The target was the UPF0225 protein BCU57_00600 from Shewanella.

Target sequence: MTTKIHCPCGSDSTYEDCCKPYHSNVQVAATAEILMRSRYCAFVLQHYPYLIETHHANYRGGLSINDLSQGAELTRWLGLEVINFEPQDELATATVTFKAWFYHDGEIDAIYEKSQFVREDAKWFYTTGEQFNADLPKRNDPCICHSGKKFKACCMKLTG

Starting minibinder: GPNYIKRPPPEKIELHTLKNIIRLVKHLIREGKIEKAREKLEYLKNYFKRVKENLLPGYEKDPNVKFVVRQIEELSEELRKA

In silico complex, binder last:
Amino acid sequence: MTTKIHCPCGSDSTYEDCCKPYHSNVQVAATAEILMRSRYCAFVLQHYPYLIETHHANYRGGLSINDLSQGAELTRWLGLEVINFEPQDELATATVTFKAWFYHDGEIDAIYEKSQFVREDAKWFYTTGEQFNADLPKRNDPCICHSGKKFKACCMKLTG
Amino acid sequence: GPNYIKRPPPEKIELHTLKNIIRLVKHLIREGKIEKAREKLEYLKNYFKRVKENLLPGYEKDPNVKFVVRQIEELSEELRKA
Repeated sequence: MTTKIHCPCGSDSTYEDCCKPYHSNVQVAATAEILMRSRYCAFVLQHYPYLIETHHANYRGGLSINDLSQGAELTRWLGLEVINFEPQDELATATVTFKAWFYHDGEIDAIYEKSQFVREDAKWFYTTGEQFNADLPKRNDPCICHSGKKFKACCMKLTG
Repeated sequence: GPNYIKRPPPEKIELHTLKNIIRLVKHLIREGKIEKAREKLEYLKNYFKRVKENLLPGYEKDPNVKFVVRQIEELSEELRKA
């Protein structure tokens, strides 16, 4: 019996049934939240072409695959927490607020961002975002990695 | 011409890649790899220049821009002493 491996984005599906269709351009993300989850998965899998093509050209600032790859091997992604999704359908925009947890050099931290998205030509694009400082989970909180364990008994062990 | 909406340049920077390179420089310093750290600090400066060239005037007031400026200054001083 093959153990089911969940998509890095945190859905109940496998990568093949969840984010792979977006990464392979078989499907177009129907919402900004779906796009954001697929982009997080692309960061985990280092699928940099997808990150470039889903970042709106006017907002990239000349971002390249080489820029994205700098030090990427030093980051261990731990899990994604989607906090809020606010569509503004009449403006063809949306925001998604999330925490993307990672481990680096003995510390756990998160990209805590309120990301903005626009829809152009029936496709969603990431534009820019506002970042905040994240507080770590409490010791007895559920772990951010979807293991079902308490933080203390799971990802917190990476720091100590 | 095209019939699509032309979006203005961004007011705010995409911060993740900048922070990643900052962390890379700090990691290399921590490992004692000073020459590599200097190379990656120079890479960070060049990347940040590209990012700034694509921002609207007034971007200097953005706290995220100020954060990156401070990080580069601190890393430059630390590597000068090494």

All structures and binding outcomes described here were predicted by computation, and none was measured.

The first mutant combined P9V and K12H in the binder. Pro9, in the N-terminal loop, had only grazed target Asn58, and Lys12, in helix 1, had brushed target Thr128, Gly129 and Glu130. The pair was predicted to be beneficial, and this design became the incumbent, the basis for further mutations. The binder shifted on the target. Val9 made no lasting contact, while His12 lay against target Ile111, Glu113, Tyr126 and Gln131 and hydrogen-bonded to Glu113 and Tyr126. Histidine seemed the likelier contributor, though the two mutations were not separated.

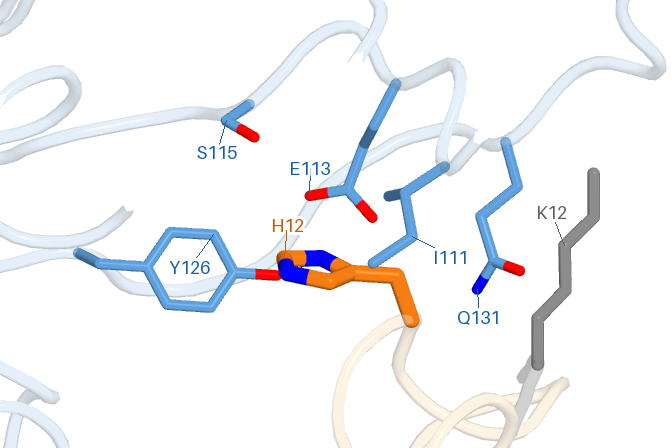
K12H, with the old binder overlaid on the new pose, showing the old side chain in gray, the new one in orange and target Ile111, Glu113, Tyr126 and Gln131 in blue. Here and below, any dashes link polar atoms that lie close in one sampled model; some don't hold up in repeat predictions, and the text doesn't count them.

Y4N and E11L changed two loop residues: Tyr4 had rested on target Gly61 and Gly62, and Glu11 had hydrogen-bonded to target Thr128. Together they were predicted to be neutral and were not kept. Asn4 bonded to the backbone of target Gly61, and Leu11 still touched Thr128 without the hydrogen bond. Small gains and losses may have cancelled.

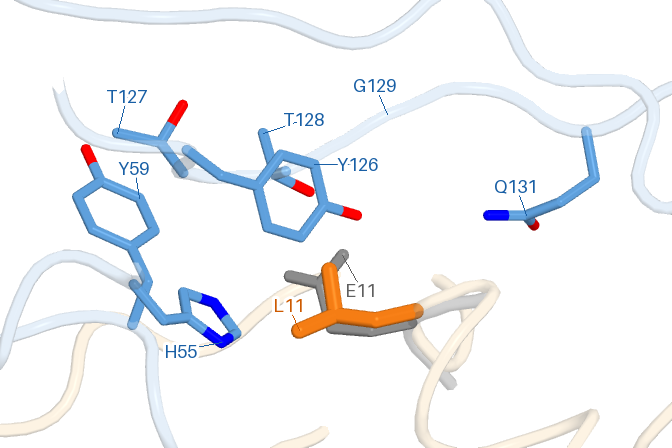
E11L beside target Tyr126, Thr128 and Gln131.

In helix 1, H16M replaced a histidine that lay against target Trp77 and Ile111. The mutant was level with the incumbent by the score and was set aside. Met16 held both contacts and also reached target Phe43, suggesting that either side chain could cover this hydrophobic patch.

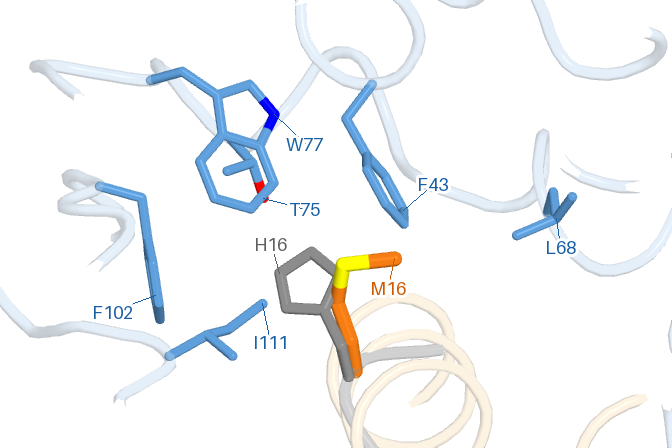
H16M with target Phe43, Trp77 and Ile111.

P10H altered a loop proline whose backbone hydrogen-bonded to target Gln131. It was predicted to be harmless, and the incumbent stayed. His10 made the same bond, which, coming from the main chain, probably depended little on the side chain.

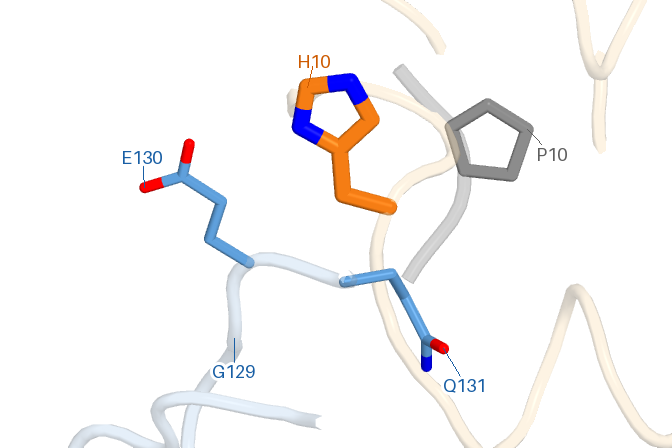
P10H near target Gly129, Glu130 and Gln131, with the old binder overlaid on the new pose.

T17Y put an aromatic ring in helix 1 where threonine had touched target Asp67. This mutant was expected to be a much weaker binder. Tyr17 met target Phe43 and Leu68 instead, and binder Leu24 lost contact with target Gly71. The ring may have been too bulky to let the helix sit closely, despite finding hydrophobic partners.

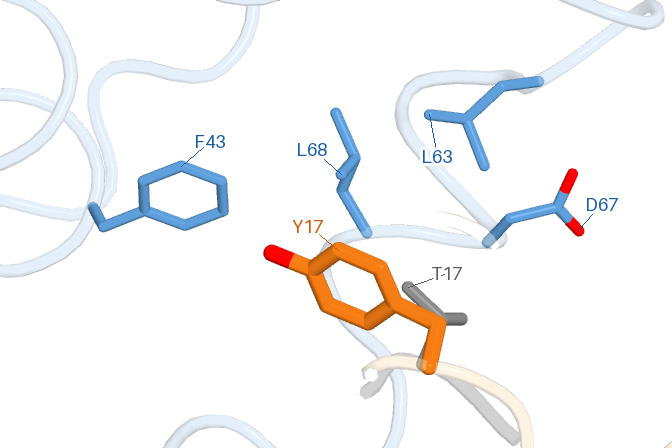
T17Y among target Phe43, Leu63, Asp67 and Leu68.

Y4W enlarged the loop residue lying over target Gly61 and Gly62. The prediction was neutral, so tyrosine remained. Trp4 kept those contacts, added target Asn58 and hydrogen-bonded to the backbone of target Ala57. The contacts did not explain why these additions brought no benefit.

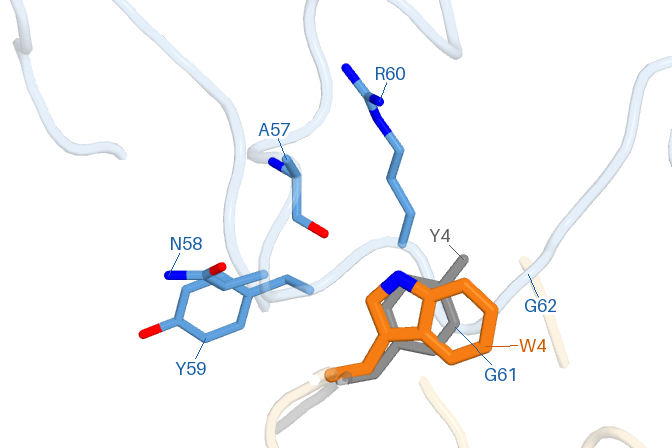
Y4W along the target loop from Ala57 to Gly62.

H12L and Y43D came together. Binder His12 had hydrogen-bonded to target Glu113 and Tyr126, while Tyr43, in helix 2, had bonded to target Asn66 and Asp67 and leaned on Gln70. The mutant was far inferior by the score. Leu12 touched target Ile111 and Glu113 without hydrogen bonds, and Asp43 scarcely reached Gln70. Lost bonds at either site could have mattered, as could a new negative charge near target Asp67.

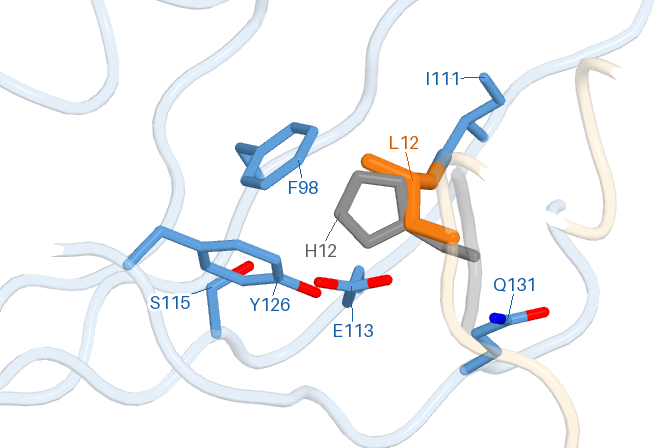
H12L with target Ile111, Glu113, Tyr126 and Gln131.

Y43L changed only the tyrosine that engaged target Asn66, Asp67 and Gln70. It was predicted to be deleterious. Leu43 preserved the contact with Gln70 but made none of the hydrogen bonds. Hydrophobic bulk was apparently no substitute for tyrosine's reach and hydroxyl group, a reading that also fitted the aspartate result.

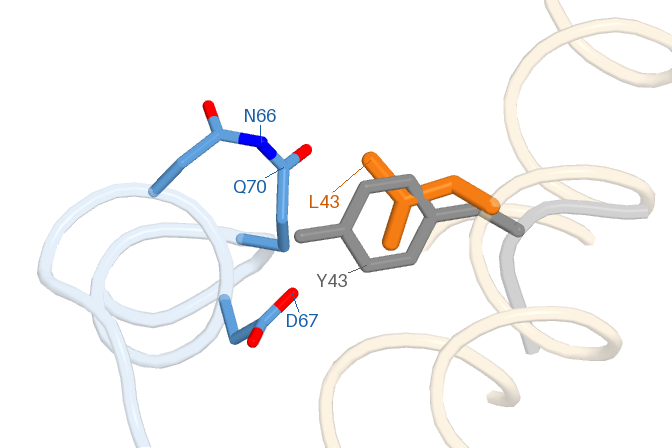
Y43L opposite target Asn66, Asp67 and Gln70.

R7M was paired with N20D. In the binder loop, Arg7 had only skimmed target Tyr59, and in helix 1, Asn20 had hydrogen-bonded to target Thr75. The combination was predicted to be very harmful. The binder moved, with Met7 settling against Tyr59 and Asp20 left in marginal contact with target Gln70, Gly71 and Thr75. Aspartate lacks asparagine's donor group and is costly to bury, which might explain the loss, but neither mutation was isolated.

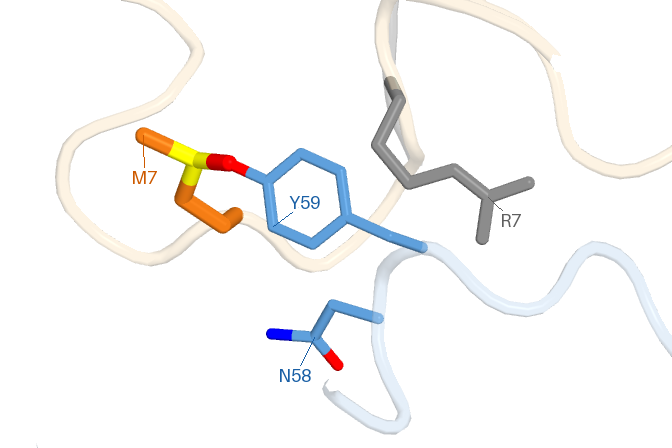
R7M by target Asn58 and Tyr59, with the old binder overlaid on the new pose.

Farther along helix 1, L24N and R30M replaced a leucine resting on target Gly71 and Leu74 and an arginine that formed a salt bridge with target Asp105. The result was expected to be a weaker binder. Asn24 hardly met the leucine's former partners, and Met30 had no persistent contact. The loss of nonpolar packing, of the charge pair, or of both was the likely cause.

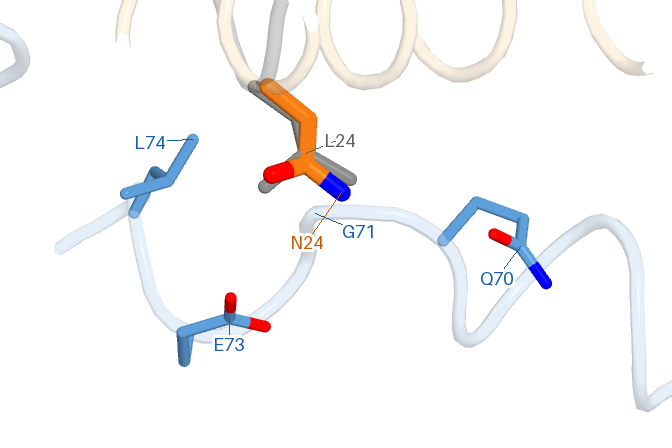
L24N facing target Gln70, Gly71, Glu73 and Leu74.

E14F exchanged a helix 1 glutamate that had made only glancing contact with target Arg60 and Gly61. The mutant was superior by the score and became the incumbent, carrying P9V and K12H with it. Phe14 nestled against target His55, Arg60, Gly61 and Leu63. Elsewhere, binder Tyr4, Arg7 and His12 gained contacts with target Asn58, Tyr59 and Phe43, respectively. The ring probably covered a surface that the charged glutamate had left largely unused.

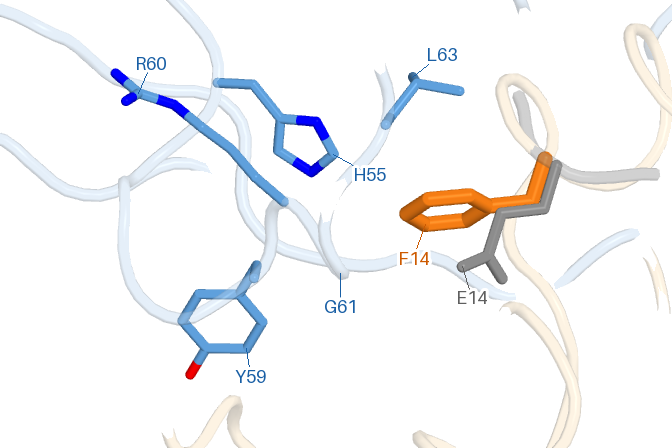
E14F with target His55, Arg60, Gly61 and Leu63.

I13R introduced a charge in helix 1 where isoleucine had sat against target Phe43, Leu63 and Leu68. It was predicted to be strongly deleterious. Arg13 left that cluster and hydrogen-bonded to target His55, Tyr126 and the backbone of Tyr59, while binder His12 lost its own bond to Tyr126. The new polar contacts apparently could not repay the loss of hydrophobic packing.

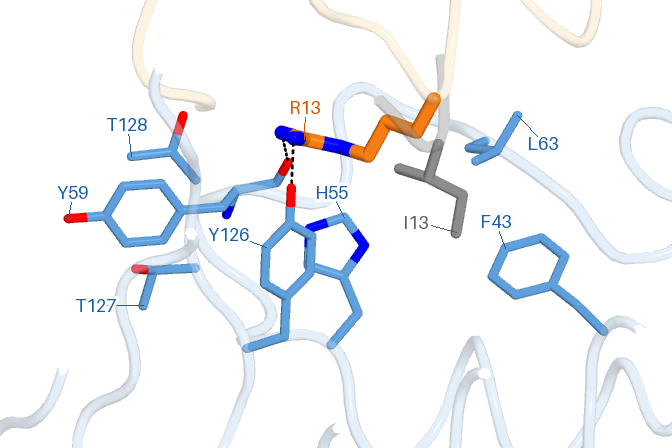
I13R amid target Phe43, His55, Tyr59, Leu63 and Tyr126.

R7L and I21L were tried jointly. Binder Arg7 now lay against target Tyr59 and hydrogen-bonded to its backbone, and Ile21, in helix 1, touched target Gln70. This mutant was inferior by the score. Each leucine kept its predecessor's packing partner, but the bond to the Tyr59 backbone disappeared, making position 7 the more plausible source of the decline.

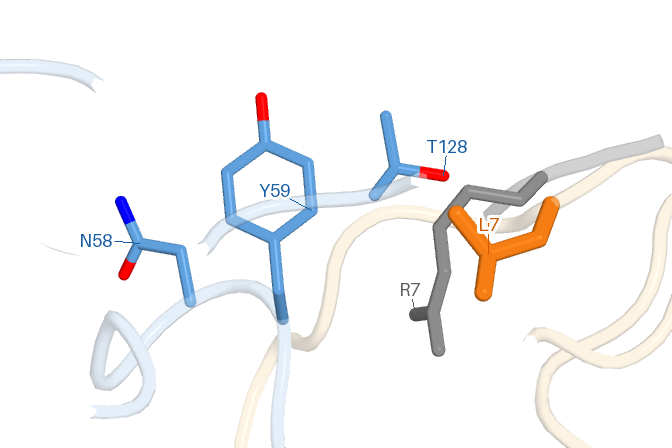
R7L near target Asn58, Tyr59 and Thr128.

H12P and H27F altered opposite ends of helix 1. His12 had contacted target Phe43 and Ile111 and bonded to Glu113 and Tyr126, while binder His27 had rested on target Leu74. The pair was predicted to be harmless but was not adopted. Phe27 stayed on Leu74, and Pro12 lay against target Glu113, Gly129 and Gln131 without hydrogen bonds. Proline is often comfortable at the start of a helix, which may have offset their loss.

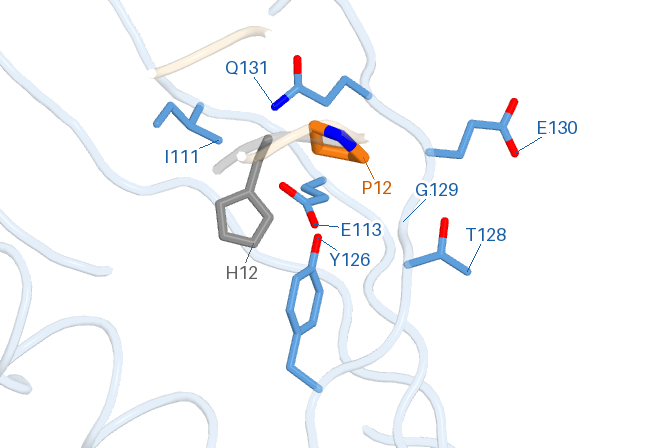
H12P, from the double mutant, with target Glu113, Tyr126, Gly129 and Gln131.

H12P alone again removed the histidine that bonded to target Glu113 and Tyr126. It was predicted to be neutral, and the incumbent stood. Pro12 met target Glu113, Gly129 and Gln131 as before. Phe27 had therefore probably not been masking a penalty, and the histidine's hydrogen bonds seemed replaceable, at least with Phe14 present.

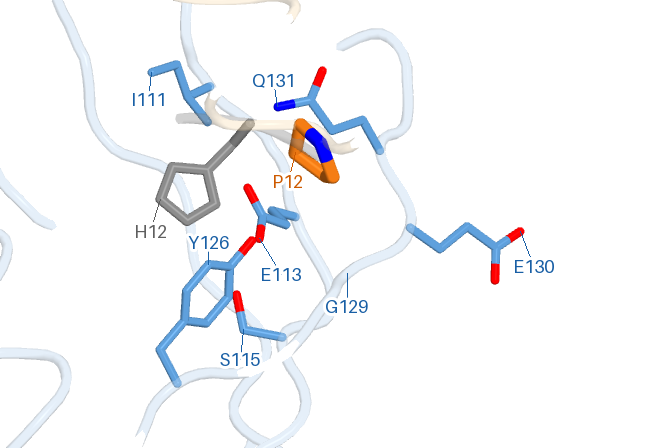
H12P alone, beside target Ile111, Glu113, Gly129 and Gln131.

I21L by itself reshaped the side chain touching target Gln70. The mutant was expected to bind about as well as the incumbent and was not retained. Leu21 made the same contact. This suggested that the earlier decline with R7L and I21L had come from losing Arg7, though an effect of the combination remained possible.

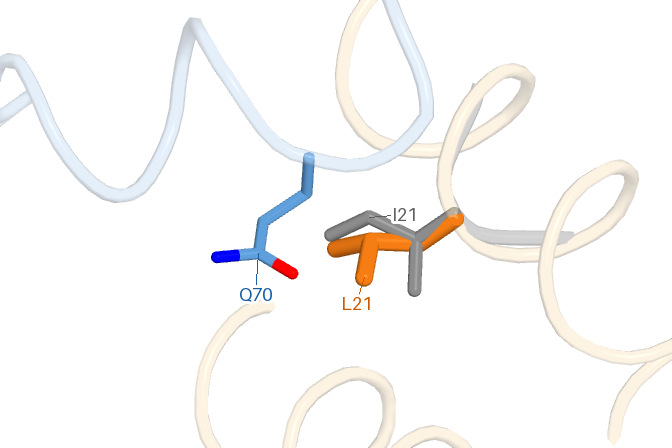
I21L next to target Gln70.

The best design overall carried P9V, K12H and E14F. It was far superior to the starting design by the score, and its interface was predicted with confidence.

Final sequence: GPNYIKRPVPEHIFLHTLKNIIRLVKHLIREGKIEKAREKLEYLKNYFKRVKENLLPGYEKDPNVKFVVRQIEELSEELRKA

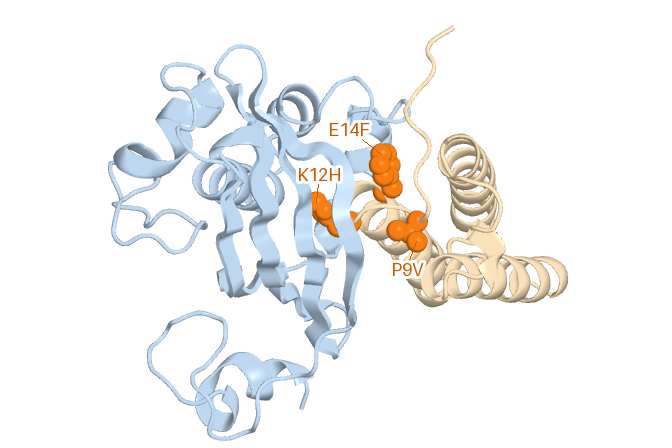
The final complex, with the target in pale blue, the binder in pale orange and the side chains changed by P9V, K12H and E14F as orange spheres.

Taken together, the predictions favored a binder whose helix 1 presented hydrophobic side chains at positions 13 and 14: isoleucine against target Phe43, Leu63 and Leu68, and an aromatic ring against target His55, Arg60, Gly61 and Leu63. Binder position 12 accepted histidine or proline beside target Glu113, and position 17 suited a small threonine much better than tyrosine. Around this core, they favored side chains that could both pack and hydrogen-bond, namely binder Tyr43 at target Asn66, Asp67 and Gln70, and probably Arg7 at target Tyr59. Evidence from paired mutations alone supported keeping binder Asn20 for target Thr75, Leu24 for target Gly71 and Leu74, and Arg30 for target Asp105.

Binder positions 4, 10, 11, 16, 21 and 27 tolerated the replacements tried, without gain. The predictions argued against arginine in the hydrophobic site at 13, a bulky ring at 17 and loss of the tyrosine at 43, and, less certainly, against aspartate at 20 or an aliphatic side chain in place of Arg7.